A glutamate on a helix of the putative adenylate kinase from Methanosarcina mazei sits ringed by antibody side chains, with a phenylalanine and a tryptophan as its neighbours. The binder is an antibody Fv, whose heavy (HC) and light (LC) chains are each numbered sequentially. All structures here are predicted, and the binding outcomes are computed from them rather than measured.

Target sequence: MLIGLTGTPGTGKTSVSKLLEKRRGWKVVYLNDLIKEEHLYSEVDEERDSVIADMELIRERLSGILEEEKGQHAEKAKVNGEEKENITIIESHLAHYITDIVIVLRAYPPELKKRLEKRGYSEEKINENAEAESIDLILAEAFEWCKKVFEVNTTGRTAEETLGDVEKIIDYILAGKENELQEYIPGSLDWIDSVP

Starting design: VH: EVQLVQSGAEVKKPGASVKVSCKASGYTFTSYSIHWVRQAPGQGLEWIGWINAGNGNTKYSQKFKGRATLTADTSTSTAYLELSSLRSEDTAVYYCARGTYYKPFDYWGQGTLVTVSS VL: DIVMTQSPDSLAVSLGERATINCKSSQSVLYSSHNKNYLAWYQQKPGQPPKLLIYWASTRESGVPDRFSGSGSGTDFTLTISSLQAEDVAVYYCQQYYSTPTFGQGTKVEIK

Predicted complex (target, then binder):
């Protein structure tokens, strides 16, 4: 089962994904790192010091990773006598382009700005990401194209608290109870009071 | 081959409703969105809304919210636009177009002329 | 809503010459974290639906001739037809999809 963990940079995707790996032992693919390390891009944007991802190369590479994981999962299940769903998490602000099930992390734009400042982003990139978050850019994309979308507000919360929400969502999906996840239905956040 | 085939031209009086169909073929209908765009005579293109054919989620332009209703029937691979409380300024060609996560509007229906006149 | 303004409204170009159409958005449509300008170009011939030419500002749609190219970033974009052919007579629209989709008013291209 492939699940995307997406959101605007600074919403805590990486922190939560590392905690998921540690606590649950699920495979996490850090897609942005994979794209750069394995040259899964068609162009280099010299002006922006970035790359243009190649979705066909990415899908092909992920297919290979999932096949490898399936083999390792089968060996582990045989040794331990376990019967468990094989979970792979795709961590990226691009994850909703390649997964049918996605969890979208959200953050109050002023708080997002503070988080990005601590990470050393330029003023231009900080403002751009805060604007993207305020217009629901990633959520709207996921809502249009993904089959199952869940929304988690990370504002004023620790990575551990956010982890709890993400784990609950995944556990409910595995149990076939995702219809009971009313608190994670997209569109419940209202940013109208986001300006002090 | 991807095709979007729309229903025929309609003539309506002010205050009436119209329902335009868009039948998709040549691809997995439930894996794409369907957008609706109109073009008044001699004018440009105006976006109305989209429907996610896989789950029924919709989004509407603020201008059309409350008057436009988008639906999809997965058993027939057909999307529908219903526009109510018609006015003369609603006279336009109405297009359906396919949307995908990496590019906008790659395939369009042939258009449906809706004429609103008293 | 993001307002898209094209220039010129109409353009007459000799066969084989370059045609240049400008499109300006009222705000930036660049999201550099996706490395994307959310801008598309369409060609519309009389009695036909629009046809996608360019998306992501500069990516040519499959089957579109090499003479069509898109450039620009942020708020200022250009469609270039490097060598105008008779079949290129049409109205051309830019469109942003960064937010609620909006289109430019169109540019009519004719043979001089």
């Amino acid at each position: 089962m492939l699940i995307g963990l997406t959101g605007t940079p600074g919403t805590g995707k990486t922190s939560v994904s590392k905690l998921l790996e540690k606590r649950r032992g699920w495979k996490v693919v850090y897609l942005n790192d994979l794209i750069k390390e394995e040259h899964l891009y068609s162009e280099v944007d010299e002006e922006r010091d970035s790359v243009i991802a190649d979705m066909e190369l990415i899908r092909e590479r992920l297919s290979g990773i999932l096949e490898e994981e399936k083999g390792q999962h089968a060996e582990k299940a045989k040794v331990n006598g376990e019967e468990k769903e094989n979970i792979t998490i795709i961590e990226s602000h691009l994850a909703h382009y390649i997964t049918d099930i996605v969890i979208v992390l959200r953050a109050y734009p002023p708080e997002l700005k503070k988080r990005l400042e601590k990470r050393g982003y330029s003023e231009e990139k900080i403002n751009e990401n805060a604007e993207a978050e305020s217009i629901d850019l990633i959520l709207a994309e996921a809502f249009e194209w993904c089959k199952k979308v869940f929304e988690v507000n990370t504002t004023g919360r620790t990575a551990e608290e956010t982890l709890g929400d993400v784990e609950k969502i995944i556990d409910y999906i595995l149990a076939g109870k995702e219809n009971e996840l009313q608190e994670y239905i997209p569109g419940s956040l209202d940013w109208i009071d986001s300006v002090p | 081959e991807v095709q979007l085939v729309q229903s025929g031209a309609e003539v309506k009086k002010p205050g009436a409703s119209v329902k335009v169909s868009c039948k998709a073929s040549g691809y997995t209908f439930t894996s794409y969105s369907i957008h609706w765009v109109r073009q008044a005579p001699g004018q440009g293109l105006e976006w109305i809304g989209w429907i996610n054919a896989g789950n029924g989620n919709t989004k509407y332009s603020q201008k059309f919210k409350g008057r436009a209703t988008l639906t999809a029937d997965t058993s027939t691979s057909t999307a529908y636009l219903e526009l109510s409380s018609l006015r003369s300024e609603d006279t336009a060609v109405y297009y359906c177009a396919r949307g995908t996560y990496y590019k906008p509007f790659d395939y369009w229906g042939q258009g449906t002329l809706v004429t609103v006149s008293s | 809503d993001i307002v898209m303004t094209q220039s010129p409204d109409s353009l007459a170009v000799s066969l084989g010459e370059r045609a240049t159409i400008n499109c300006k958005s009222s705000q930036s449509v660049l999201y550099s974290s996706h490395n994307k300008n959310y801008l598309a170009w369409y060609q519309q011939k009389p009695g036909q639906p629009p046809k996608l030419l360019i998306y992501w500002a500069s990516t040519r749609e499959s089957g579109v001739p090499d003479r069509f190219s898109g450039s620009g970033s942020g708020t200022d974009f250009t469609l270039t037809i490097s060598s105008l052919q008779a079949e290129d007579v049409a109205v051309y629209y830019c469109q942003q999809y960064y937010s609620t989709p909006t289109f430019g008013q169109g540019t009519k291209v004719e043979i001089k």

That glutamate is target E144. The starting design serves as the first lead, and each variant is built on the current lead and compared with it.

Problem: What is the predicted binding outcome of HC S33A with LC H34Y/N35D?

Solution: A large reduction. In the lead, HC S33 hydrogen-bonds to target E144, LC H34 to target H93 and Y97, and LC N35 to target S50 and V51. The variant cannot be placed reliably on the target, so its contacts are unknown and no single mutation can be blamed.

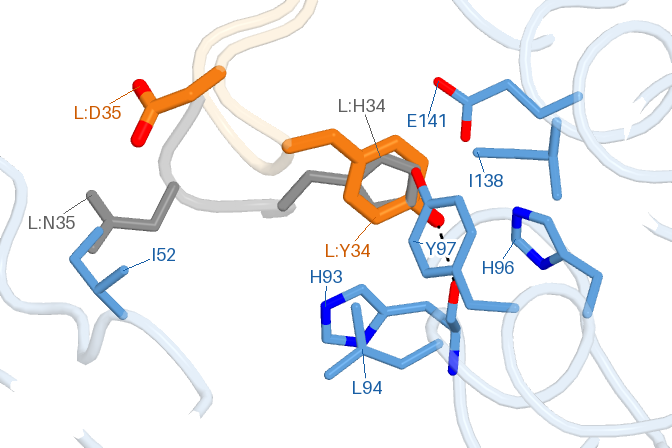
LC H34Y/N35D near target I52, H93 and Y97, with old side chains gray, new ones orange and target residues blue. Throughout, dashed lines are the polar contacts of just the one model drawn; some don't hold up in repeat predictions, and the text doesn't count them.

Problem: True or false: HC S33A with LC H34R/K36S would cost some predicted binding.

Solution: True, predicted binding falls. LC R34 keeps the histidine's hydrogen bonds and adds a salt bridge to target E141, while LC K36S gives up only a glancing touch on target I52. HC A33 still rests against target E144 but has no hydroxyl to bond with it, a plausible though unisolated cause.

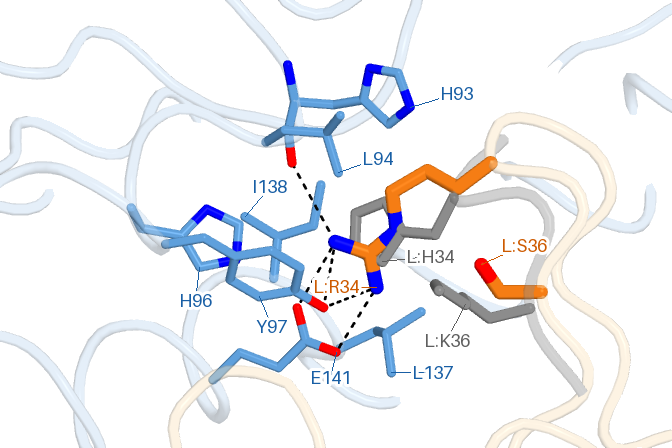
LC H34R/K36S near target H93, Y97 and E141.

Problem: May I ask whether HC S33K/W50H/T100I is bad news for modelled binding?

Solution: Yes, very bad news. In the lead, HC S33 and W50 cradle target E144, the tryptophan also covers target F143, and HC T100 grazes target W145. No trustworthy arrangement emerges for the variant, so crowding by lysine and loss of the broad ring are only guesses.

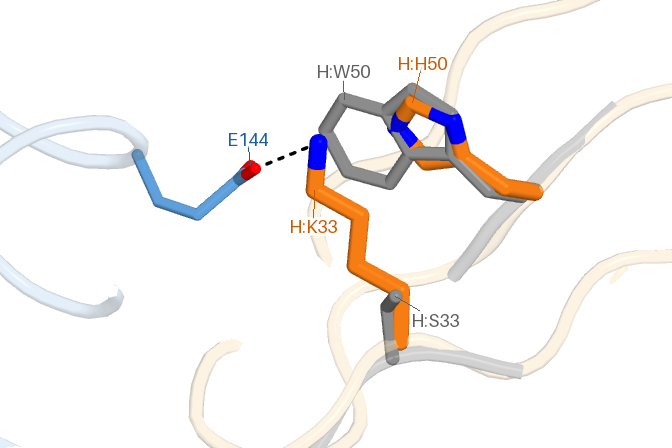
HC S33K/W50H at target E144, with the old binder laid onto the new pose.

Problem: Does LC P101R weaken predicted binding?

Solution: No, it looks unaffected, and the starting design remains the lead. The proline has no lasting target contact, whereas arginine forms a salt bridge with target E144. The cost of pulling charged groups out of water may offset their attraction.

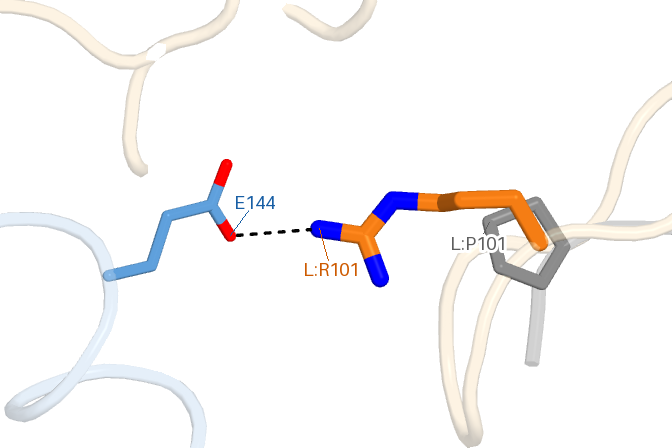
LC P101R beside target E144.

Problem: What is the computed binding outcome of HC N57Y/T100G/Y101R?

Solution: An improvement, and this variant becomes the current lead. HC Y101 hydrogen-bonds to target R59. The arginine replacing it still lies against target Y97 and W145, but pairs with target D100 and bonds to the backbone of target H96, Y97, T99 and W145. Backbone carbonyls are natural partners for its positive, donor-rich tip.

HC Y102 takes over the bond to target R59, the backbone of HC G100 bonds to target W145, and HC Y57 leans on target F143 as the asparagine does. The arginine seems the likeliest contributor, though the mutations arrive together.

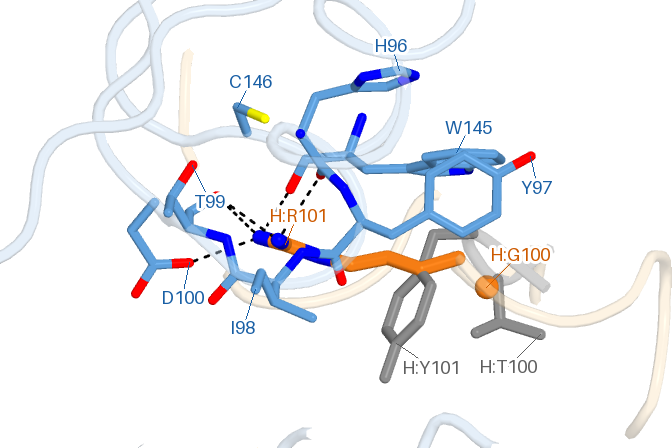
HC T100G/Y101R among target H96, Y97, T99, D100 and W145.

Problem: True or false: HC S31D/Y57N/G99H/K103W/F105L would sacrifice some predicted binding.

Solution: False; predicted binding rises slightly, and all these mutations carry forward. HC D31 turns a faint touch on target K147 into a salt bridge, and the restored HC N57 bonds to the backbone of target F143. HC H99 reaches target W145, where glycine only skims target E144. HC positions 103 and 105 stay off the target. Some hydrogen bonds disappear elsewhere, which may limit the gain.

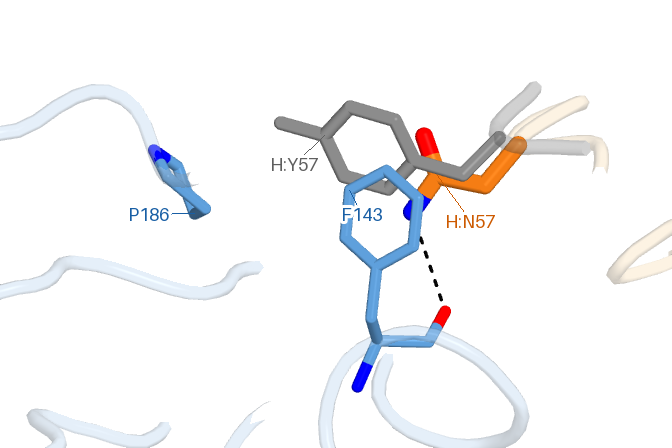
HC Y57N near target F143 and P186.

Problem: If you don't mind my asking, is HC N57Y/H99L with LC Y55G bad news for predicted binding?

Solution: Neither good nor bad, so the lead stands. HC Y57 trades its bond to the backbone of target F143 for contact with target V149. HC L99 lies against target E144 and W145 without the earlier backbone bond, and LC position 55 stays out of contact. Added packing may balance lost hydrogen bonding.

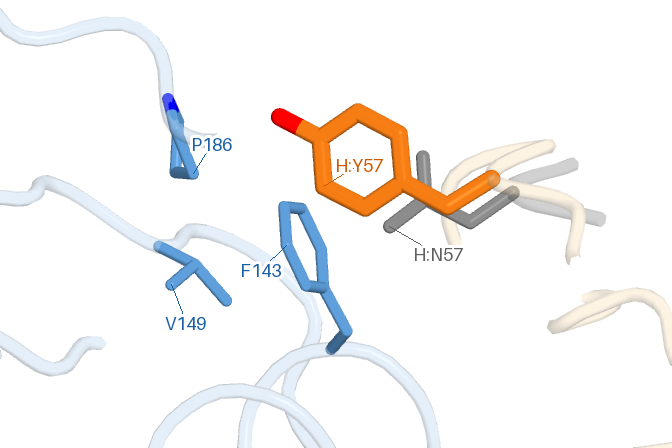
HC N57Y near target F143, V149 and P186.

Problem: Does HC G100S/R101Y/W103R weaken modelled binding?

Solution: Yes, it probably does. HC Y101 regains its bond to target R59 but gives up the arginine's backbone bonds and its salt bridge to target D100. HC Y102 also loses hold of target Y97. Contacts at HC positions 100 and 103 hardly change, which again suggests that the arginine matters.

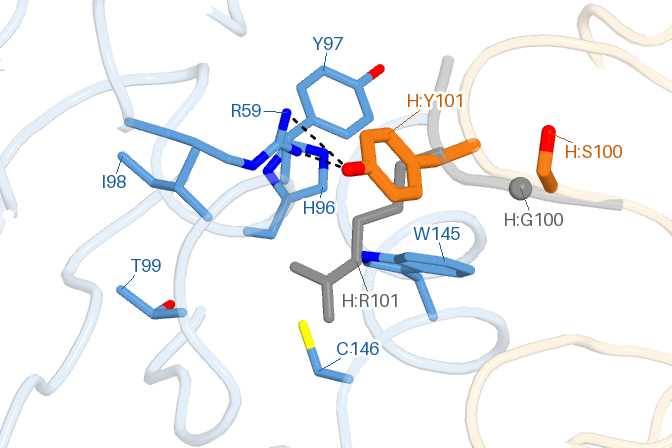
HC G100S/R101Y near target R59, Y97 and W145.

Problem: How does predicted binding respond to HC H99R/W103T with LC P101R?

Solution: It improves slightly, giving a new lead. HC R99 stays against target W145, like the histidine, and both new arginines form salt bridges with target E144. HC position 103 still has no steady partner. Since LC P101R alone is neutral in the starting design, HC R99 or the combination may be responsible.

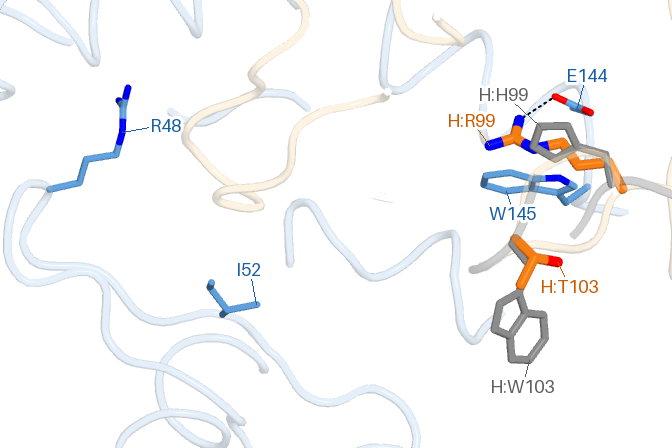
HC H99R/W103T with target R48, I52, E144 and W145.

Problem: True or false: HC K59R/S61N with LC T100L would cost some computed binding.

Solution: False; computed binding is retained, and the lead is unchanged. None of the original residues holds the target, and only HC R59 starts to, pairing with target D136. Small losses elsewhere, including HC R99's contact with target W145, may cancel any benefit.

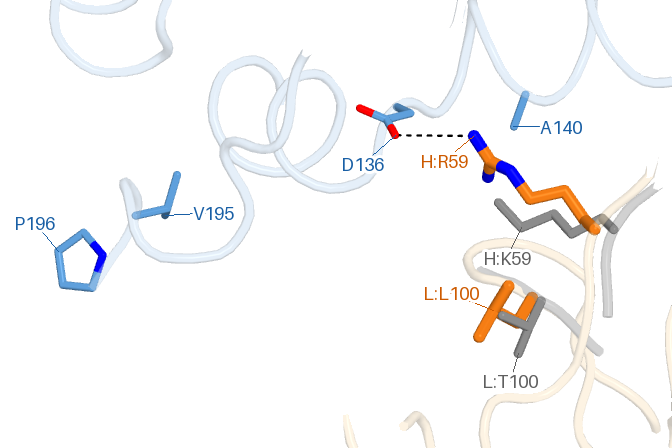
HC K59R and LC T100L near target D136 and A140.

Problem: Might I ask whether LC N35D is bad news for expected binding?

Solution: No, nor is it good news, and the lead keeps its asparagine. Both side chains sit against target D45 and I52. Aspartate pairs with target R48 but also brings its charge near target D45, so attraction and repulsion plausibly cancel. This hints that the first variant's decline involves its other mutations, though the background differs.

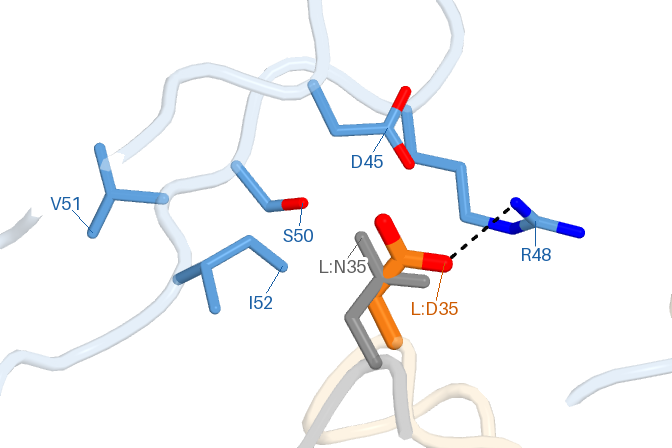
LC N35D among target D45, R48 and I52.

Problem: Does HC N57Y/S61N weaken predicted binding?

Solution: No, it looks much the same, and neither mutation is kept. HC Y57 touches target F143 and P186 but lacks the asparagine's bond to the target F143 backbone. HC N55 shifts to that backbone from target K147, perhaps compensating. HC position 61, in the framework, remains off the interface.

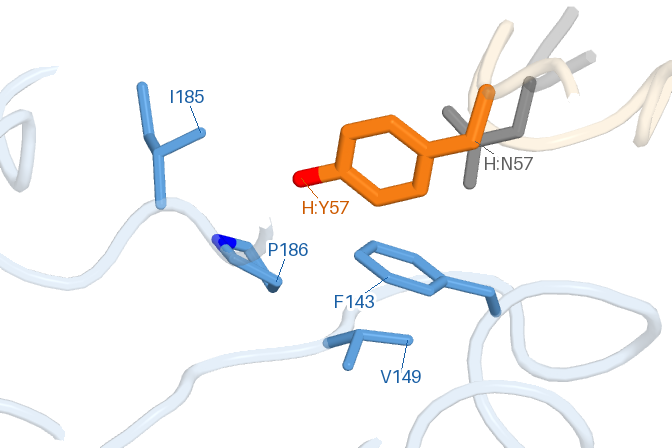
HC N57Y near target F143, I185 and P186.

Problem: What is the modelled binding outcome of HC K59Y?

Solution: No meaningful shift, so the lead stays. The lysine has no regular contact, whereas tyrosine nestles against target F143, I192, V195 and P196 and bonds to the backbone of target I192. The contacts do not explain why this brings no gain.

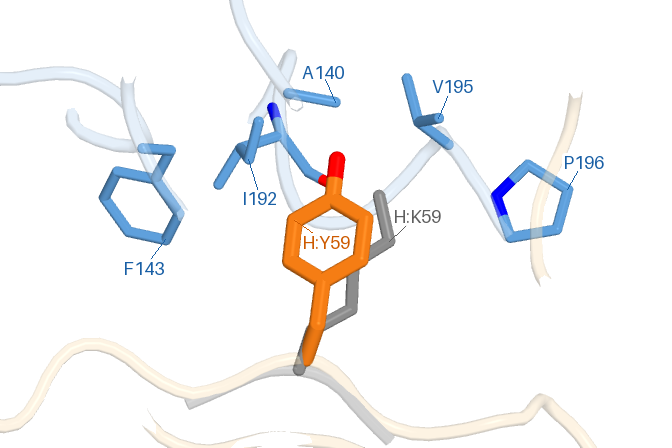
HC K59Y among target F143, I192, V195 and P196.

Problem: True or false: LC Y31M would cost the binder some predicted binding.

Solution: False; predicted binding holds, though the mutation is not adopted. Methionine loses the tyrosine's hydrogen bond to target N129, keeps contact with target A132 and L137, and adds target I138. Covering this nonpolar patch may matter more than the hydroxyl does.

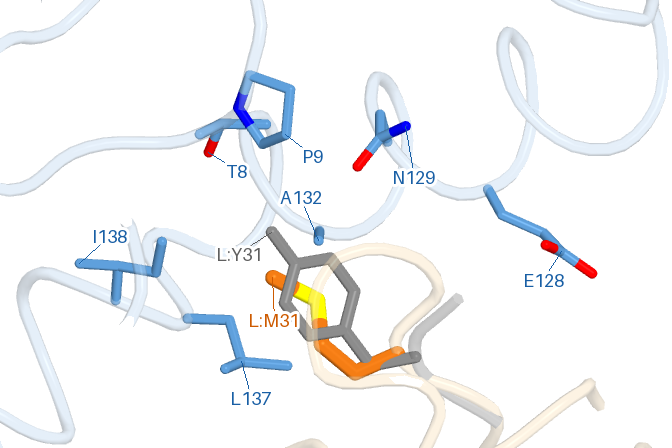
LC Y31M near target N129, A132, L137 and I138.

The best design overall carries HC S31D/G99R/T100G/Y101R/K103T/F105L and LC P101R. It is predicted to bind far better than the start, with moderate confidence in the modelled interface.

Final design: VH: EVQLVQSGAEVKKPGASVKVSCKASGYTFTDYSIHWVRQAPGQGLEWIGWINAGNGNTKYSQKFKGRATLTADTSTSTAYLELSSLRSEDTAVYYCARRGRYTPLDYWGQGTLVTVSS VL: DIVMTQSPDSLAVSLGERATINCKSSQSVLYSSHNKNYLAWYQQKPGQPPKLLIYWASTRESGVPDRFSGSGSGTDFTLTISSLQAEDVAVYYCQQYYSTRTFGQGTKVEIK

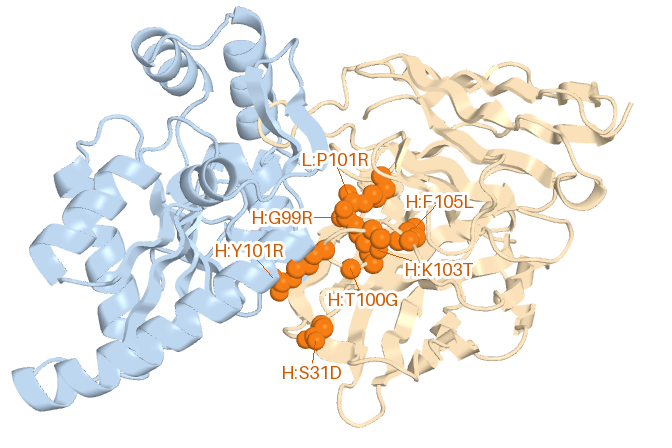
The final complex, with the target pale blue, the binder pale orange and side chains that differ from the start as orange spheres.

For this target, the predictions favor surrounding its E144 with hydrogen-bond donors and positive charge, supplied by HC S33, H35 and R99 and by LC R101, while HC W50 covers target F143. They favor arginine over tyrosine at HC 101, facing target D100 and the nearby backbone, with glycine beside it at HC 100. HC D31 complements target K147, and HC N52 and N55 bond to the backbone around it. Most of these preferences are inferred from contacts and grouped mutations.

On the light chain, LC Y31, Y38 and Y98 cover the patch around target L137, with methionine also tolerated at LC 31. The predictions argue for caution in replacing HC S33, HC W50 or LC H34, since every variant that alters any of them fares worse. Extra contacts from HC 57 or 59 bring no evident predicted gain, and neither does a negative charge at LC 35, where the target presents both an acid and a base.